How does an antibody grip a surface that mixes greasy side chains, exposed backbone and positive charges? This site on an RNA-binding protein from Clostridia poses that problem to an Fv. All structures and outcomes here are computed, and none has been checked by experiment.

Target: MEKRIMVGQIVKSKSGRDQGRYFLVSRISPEQKSVFLVDGDKRLLNNPKKKNLCHVQVTKMIAREIAEKIQKGVAPCDQEIKRYLKESKVD

Starting Fv: VH: QVQLVQSGAEVKKPGASVKVSCKASGYNFTFFSMNWMRQAPGQGLEWMGFILDKLGWDTYADKFQGRVTFTLDTSISTAYMELSRLRSDDTAVYYCARQVFTDSGEKTDYWGQGTLVTVSS VL: DVVMTQSPLSLPVTLGQPASISCRSSQSELDDFSFNTLHWYLQKPGQSPQLLIYLVSKRASGVPDRFSGSGSGTDFTLKISRVEAEDVGVYYCMQILQARRTFGQGTKLEIK

Co-folded model of the target and the binder:
């Protein structure tokens, strides 16, 4: 079974300068092969990092409140994303 | 109070393009998605896609991918939908809508008045 | 993509009698977050669609309590306990999945 990735899910980068760092998925490309990553710190909502799915490790963690906002068409703020990642101890 | 006011009706020939405007007021325009729907005469509602400024996110239903473009002018709080290569079956009323469905916040759903686009040869 | 199937497509009802509209999603399970759920709209003749029920069962502002929604998984129902003349119009379910919307075909409610 292929894993289904969702907006608001937490992933770990497997490549590049940010290898090993955790991010929140802010959106998914239309073909569903790439994800846009934010952390509320260096990768803000207005400048996410685009990565192919093969370069991320999908976790079981979902930022429920933030995901609900995004999926319902409301922008969260970068501070709440940063706080979620810090409080969830994904470091 | 939230209002969405759309541009007036248009008549177009096949092959042309149409650009419908949707002026928003009464809320922070850049934090909420603007959805676009259409309804052909006597037919059901169709979702065309949305744009959400703060996320830099525009997405389109598969049926419209490649023919529709959503844009914003945030200085005048106005959203635009442009549909190209018009066909007679694009004759419809086009709606903009701000749709928010949350458990903990004000639930609000606002639609523009609709814009009739008629495509005739 | 998701397909939303409404039943019936045409619903003649006697004033004062109950009415029930079904909506089924082609996608069997939604995520564990419960925010990818079903909403109901009413489009009265000559008007823009109006939100009636959101998040399966919550009534929008100003919607009378004779309207109720229920369901889970792929099967959802809108009920009107006593139909009034002002209830005439076309009812649509709409599901949101990862921000993408899909409408049902519509159910035309008429007074017979």
């Amino acid at each position: 079974m292929e894993k289904r990735i969702m907006v608001g899910q937490i992933v770990k980068s497997k490549s590049g300068r940010d290898q090993g760092r955790y991010f929140l998925v802010s959106r998914i490309s239309p073909e569903q092969k790439s994800v846009f990553l934010v952390d509320g710190d260096k990768r803000l909502l207005n400048n996410p990092k685009k990565k192919n799915l093969c370069h991320v490790q999908v976790t079981k963690m979902i930022a429920r409140e933030i995901a609900e906002k995004i999926q319902k068409g409301v922008a969260p703020c970068d501070q709440e994303i940063k706080r979620y990642l810090k409080e969830s101890k994904v470091d | 109070q939230v209002q969405l006011v759309q541009s007036g009706a248009e008549v177009k020939k096949p092959g042309a393009s149409v650009k419908v405007s949707c002026k928003a007021s009464g809320y922070n325009f850049t934090f909420f998605s603007m959805n676009w729907m259409r309804q052909a005469p006597g037919q059901g509602l169709e979702w065309m896609g949305f744009i959400l400024d703060k996320l830099g996110w525009d997405t389109y239903a598969d049926k419209f991918q490649g023919r529709v473009t959503f844009t914003l002018d945030t200085s005048i709080s106005t959203a635009y939908m442009e549909l190209s290569r018009l066909r007679s079956d694009d004759t419809a009323v086009y709606y903009c809508a701000r749709q928010v469905f949350t458990d903990s916040g004000e639930k609000t759903d606002y639609w523009g008045q609709g814009t009739l686009v008629t495509v005739s040869s | 993509d998701v397909v939303m199937t409404q039943s019936p497509l045409s619903l003649p009802v006697t004033l004062g009698q109950p009415a029930s509209i079904s909506c089924r999603s082609s996608q069997s399970e939604l995520d564990d977050f419960s925010f990818n759920t079903l909403h109901w709209y009413l489009q009265k003749p000559g008007q823009s669609p109006q939100l009636l029920i959101y998040l399966v069962s919550k009534r929008a502002s100003g919607v009378p309590d004779r309207f109720s929604g229920s369901g889970s998984g792929t099967d959802f129902t809108l009920k009107i306990s006593r139909v009034e003349a002002e209830d005439v119009g076309v009812y649509y379910c709409m599901q949101i999945l990862q921000a993408r919307r899909t409408f049902g075909q519509g159910t035309k409610l008429e007074i017979k």

Binder residues are marked HC (heavy chain) or LC (light chain), and unmarked residues belong to the target. Numbering is sequential along each chain and follows no antibody scheme. Each variant is compared with the parent sequence, the best design up to that point.

## LC 33

Q: What does LC F33->W do in CDR-L1?

A: It is predicted to be tolerated, ranking about level with the parent sequence, which stays. The larger ring still lies against M6 and I62 but exchanges R64 for Q9, apparently an even trade.

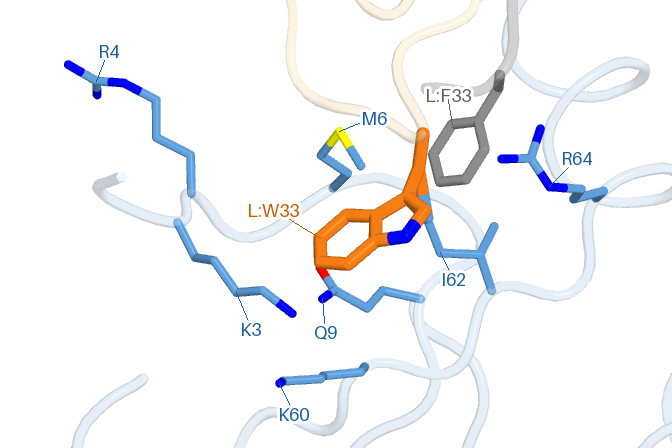
LC F33->W near M6, Q9, I62 and R64, with the old side chain gray, the new one orange and target residues blue. Throughout, dashed lines are the polar contacts of just the one model drawn; the text counts only contacts that most of the models share.

## LC 97

Q: How does LC L97->D fare in CDR-L3?

A: Predicted binding is stronger. Leucine has no lasting contact with the target, whereas aspartate forms a salt bridge with R4, which likely explains the gain. The swap is kept.

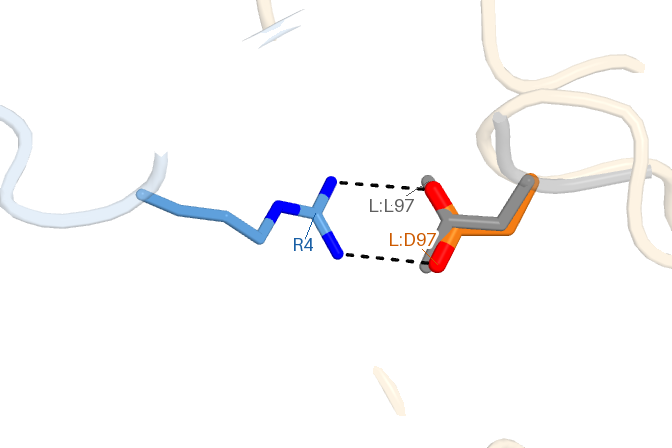
LC L97->D beside R4.

## HC 31 and LC 98

Q: What follows from HC F31->Y + LC Q98->G?

A: The variant ranks far lower and has no reliable bound model. In the parent sequence, HC F31 in CDR-H1 makes a backbone hydrogen bond with A75, while LC Q98 bonds to the backbone of I5 and V7 and rests on M6. Losing the glutamine side chain is a plausible cause, though the swaps are not separated.

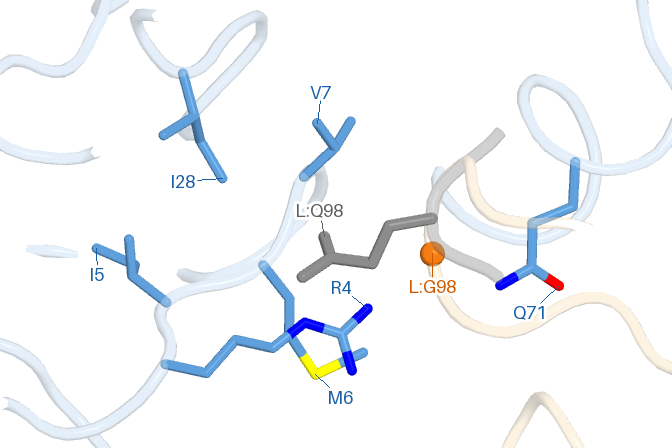
LC Q98->G with I5, M6, V7 and Q71.

## HC 33 and HC 55

Q: What about HC S33->D + HC L55->Y, in CDR-H1 and CDR-H2?

A: The pair is computed to be highly unfavorable, and no dependable complex emerges. HC S33 normally sits against G73, backbone bonded to backbone, and HC L55 touches L45, I70 and A75. Either a charge or a bulky ring could disturb this fit.

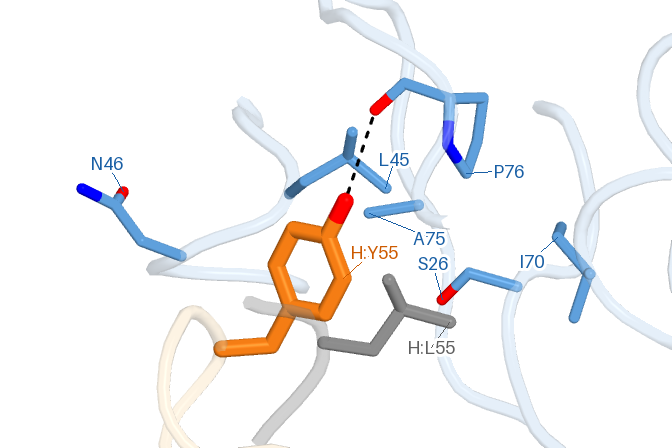
HC L55->Y among L45, N46, I70 and A75.

## HC 33 and HC 54

Q: Where does HC S33->Y + HC K54->L rank?

A: It ranks lower. Tyrosine keeps the G73 bond and adds a hydrogen bond and packing with I70, but leucine only grazes A75, where lysine rests. HC L55 also loses I70, and HC G56 loses its backbone bond to R27. New packing by HC L52 and HC W57 seems not to compensate.

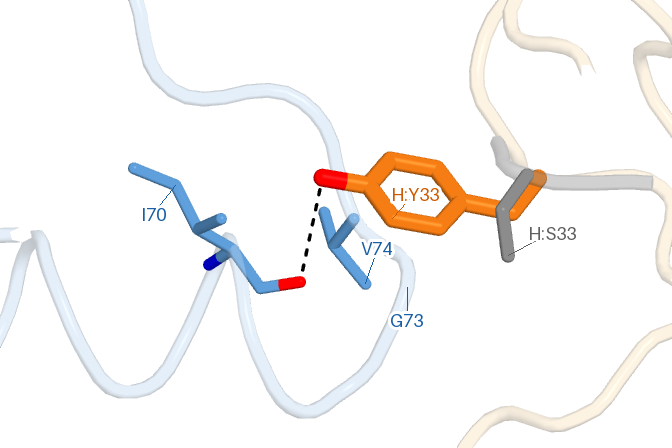
HC S33->Y beside I70, G73 and V74.

## HC 57

Q: What happens with HC W57->E in CDR-H2?

A: Predicted binding is much weaker, and the Fv cannot be placed with confidence. Tryptophan lies against R27 and I70. Glutamate could in principle pair with the arginine, but the broad aromatic face appears to matter more.

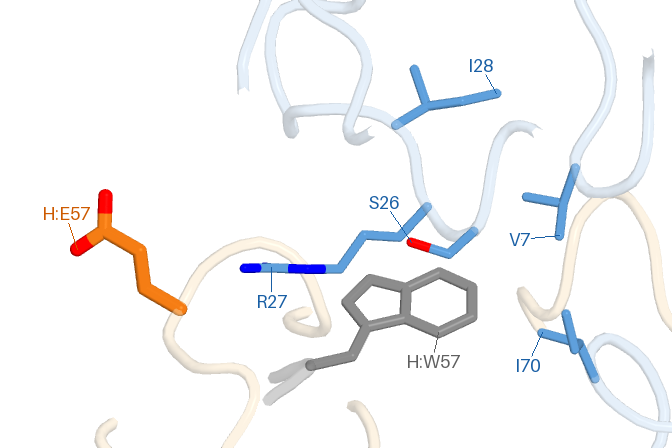
HC W57->E, laid onto the earlier design's pose, near R27 and I70.

## HC 31 and HC 99

Q: How does HC F31->A + HC Q99->L compare?

A: It ranks far higher and becomes the parent sequence. Alanine keeps the backbone bond to A75, which needs no ring. In CDR-H3, leucine only brushes K72, as glutamine does. LC F33 gains Q9 and LC F35 loses Q71, but the contacts do not explain so large a gain or show which swap supplies it.

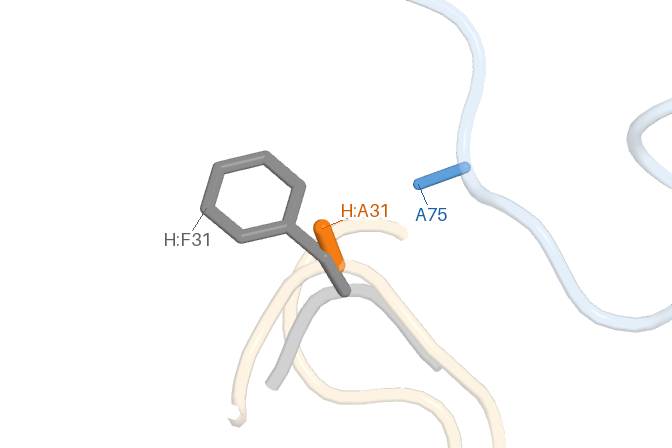
HC F31->A beside A75.

## HC 57 and LC 35

Q: What is the effect of HC W57->N + LC F35->Y?

A: It is predicted to be severely damaging, leaving no trustworthy bound structure. Asparagine removes the ring that covers R27, while tyrosine adds a hydroxyl to a CDR-L1 ring lying on R64, A67 and E68. The glutamate variant casts suspicion on losing tryptophan, without clearing the other swap.

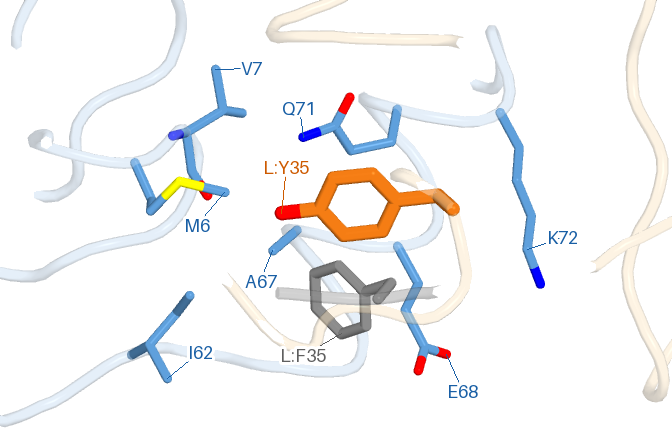
LC F35->Y, laid onto the earlier design's pose, near A67, E68 and Q71.

## HC 33 and HC 58

Q: And HC S33->T + HC D58->K?

A: This variant is computed to be unfavorable. Threonine preserves serine's contacts with G73, while lysine gives up aspartate's faint contact with R27. A positive charge near that arginine may be the cost, though threonine's extra methyl could contribute.

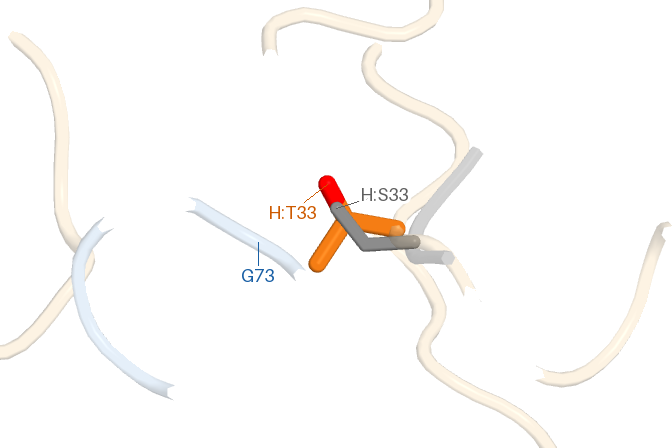
HC S33->T against G73.

## HC 55

Q: What does HC L55->V do alone?

A: Predicted binding is weaker. Valine holds L45 and A75 and picks up S26, but loses I70. The shorter side chain probably cannot span this hydrophobic patch.

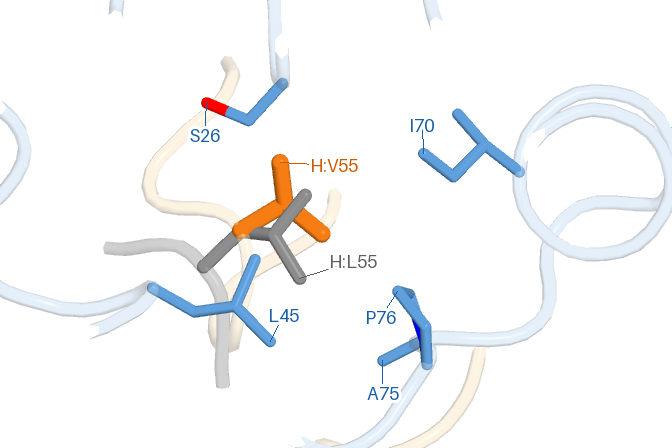
HC L55->V with S26, L45, I70 and A75.

## HC 31 and HC 55

Q: How does the aromatic pair HC A31->W + HC L55->Y fare?

A: It ranks lower. Tryptophan makes the same backbone bond to A75 as alanine. Tyrosine meets N46 in place of L45, I70 and A75, and HC G56 loses its bond to R27, suggesting that the ring fits the patch poorly.

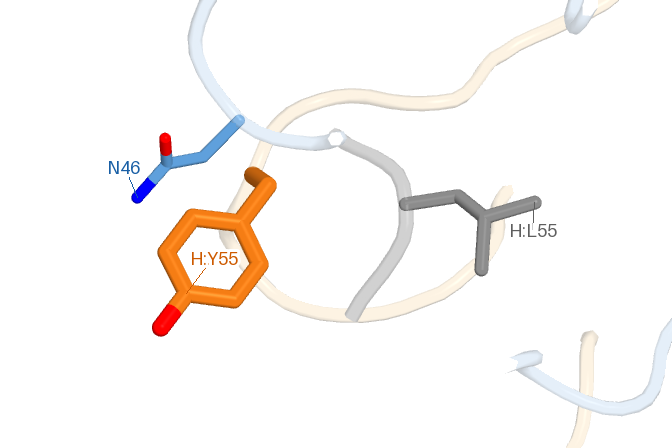
HC L55->Y near N46, with the old binder laid onto the new pose.

## HC 55 and HC 99

Q: What comes of HC L55->I + HC L99->E?

A: Together they are computed to be strongly unfavorable. Isoleucine, like valine, keeps L45 and A75 but misses I70. Glutamate only skims K72 and forms no salt bridge, so an unpaired charge may add to the penalty.

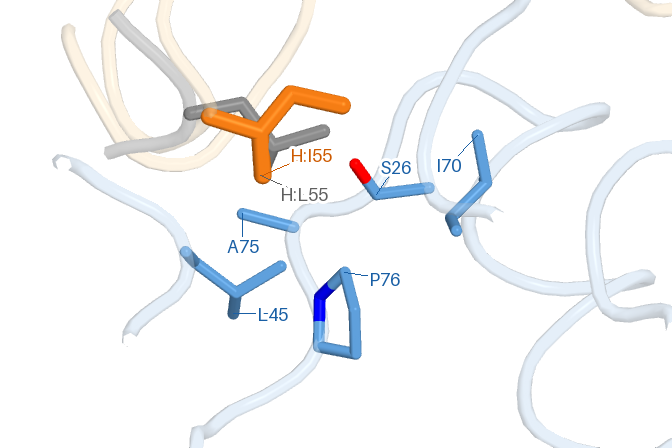
HC L55->I with L45, I70 and A75.

## HC 52

Q: How does the interface respond to HC L52->D in CDR-H2?

A: Predicted binding is far weaker, with no convincing docked arrangement. Leucine rests on A75, and aspartate would presumably have to shed water beside a nonpolar side chain that cannot offset its charge.

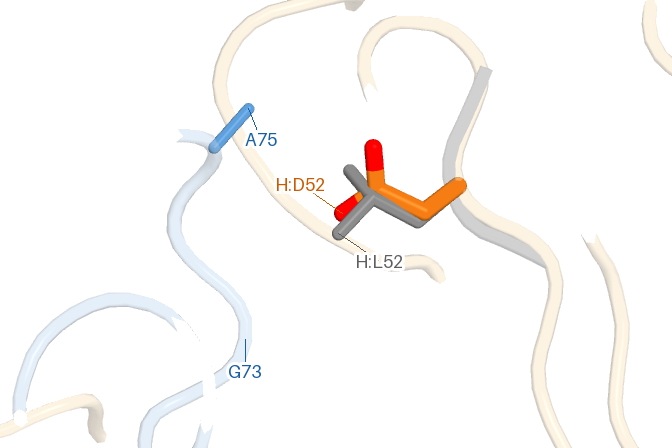
HC L52->D, laid onto the earlier design's pose, near G73 and A75.

## HC 58

Q: What does HC D58->P change?

A: The swap is predicted to be damaging. This position gains a backbone hydrogen bond to R27, but HC G56 loses its own and HC L55 leaves A75. Proline's rigid ring may reshape CDR-H2 at its neighbors' expense.

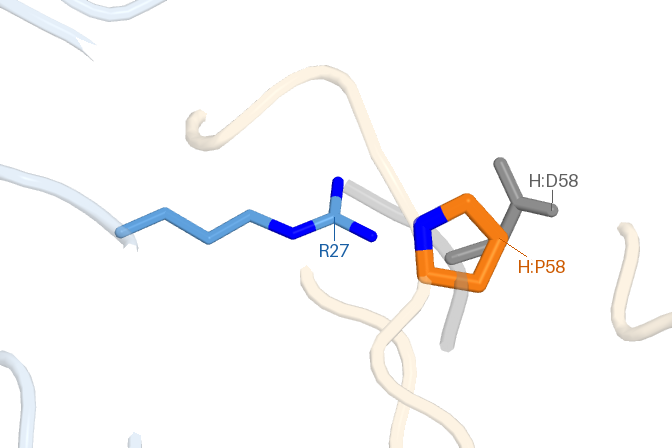
HC D58->P beside R27.

## HC 55 and LC 31

Q: Where does HC L55->M + LC D31->Y stand?

A: The pair is predicted to be advantageous, and both swaps join the parent sequence. Flexible, unbranched methionine retains L45, I70 and A75 and adds S26. In CDR-L1, tyrosine lies on M6 as aspartate does. LC D32 gains a salt bridge with R64 and LC Q98 packs against V7, while LC F33 loses Q9, K60 and I62. Either swap, or both, could be responsible.

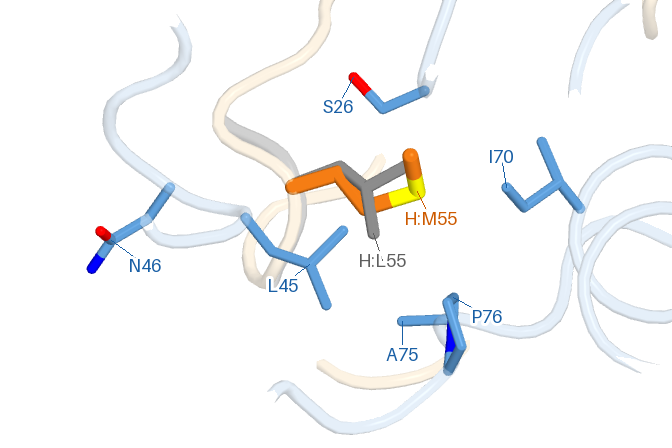
HC L55->M among S26, L45, I70 and A75.

## LC 31

Q: What about LC Y31->L?

A: Predicted binding is essentially unchanged, so the parent sequence keeps tyrosine. Leucine has no steady hold on M6, and LC D32 loses its bridge to R64, while LC F33 regains I62. Neither lost contact seems indispensable.

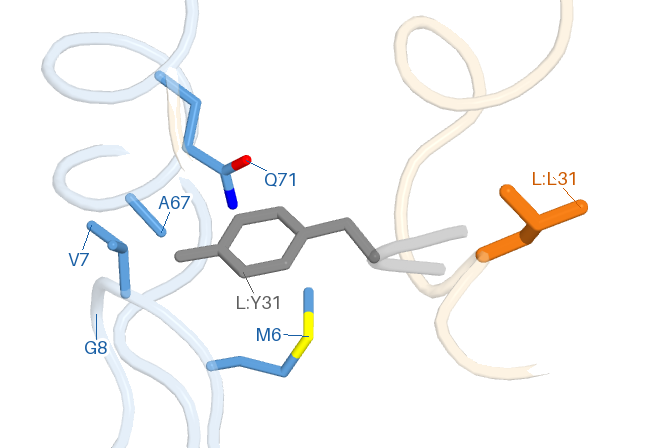
LC Y31->L near M6, V7, A67 and Q71.

## What the target wants

The best design carries HC F31->A + HC L55->M + HC Q99->L + LC D31->Y + LC L97->D. It ranks far higher than the start, with a confidently predicted interface.

Final Fv: VH: QVQLVQSGAEVKKPGASVKVSCKASGYNFTAFSMNWMRQAPGQGLEWMGFILDKMGWDTYADKFQGRVTFTLDTSISTAYMELSRLRSDDTAVYYCARLVFTDSGEKTDYWGQGTLVTVSS VL: DVVMTQSPLSLPVTLGQPASISCRSSQSELYDFSFNTLHWYLQKPGQSPQLLIYLVSKRASGVPDRFSGSGSGTDFTLKISRVEAEDVGVYYCMQIDQARRTFGQGTKLEIK

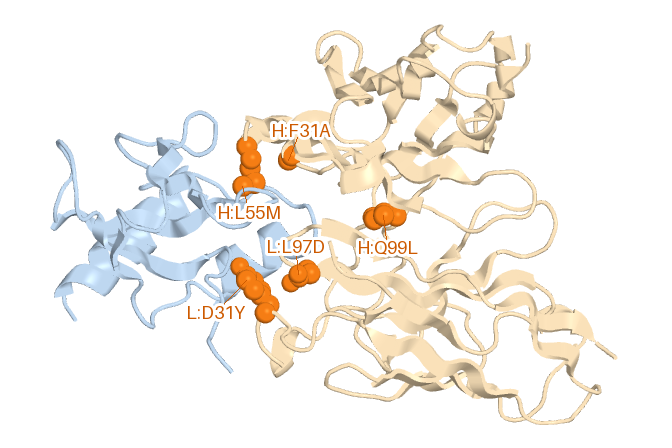
The final complex, with the target pale blue, the binder pale orange and side chains that differ from the start as orange spheres.

The predictions favor a hydrophobic CDR-H2: leucine at HC 52 against A75, tryptophan at HC 57 across R27 and I70, and methionine or leucine at HC 55 spanning L45, I70 and A75. CDR-H1 holds G73 and A75 through its backbone. There the best design has small side chains, serine at HC 33 and alanine at HC 31, the latter favored jointly with leucine at HC 99.

On the light chain, they favor aspartate at LC 97 to pair with R4, and keeping glutamine at LC 98 to bond with the backbone of I5 and V7. LC 31 accepts tyrosine or leucine, and LC 33 phenylalanine or tryptophan.

Single swaps argue against acidic residues at HC 52 and HC 57, valine at HC 55 and proline at HC 58. Paired swaps caution, less firmly, against isoleucine or tyrosine at HC 55, larger residues at HC 33, lysine at HC 58, glutamate at HC 99 and glycine at LC 98.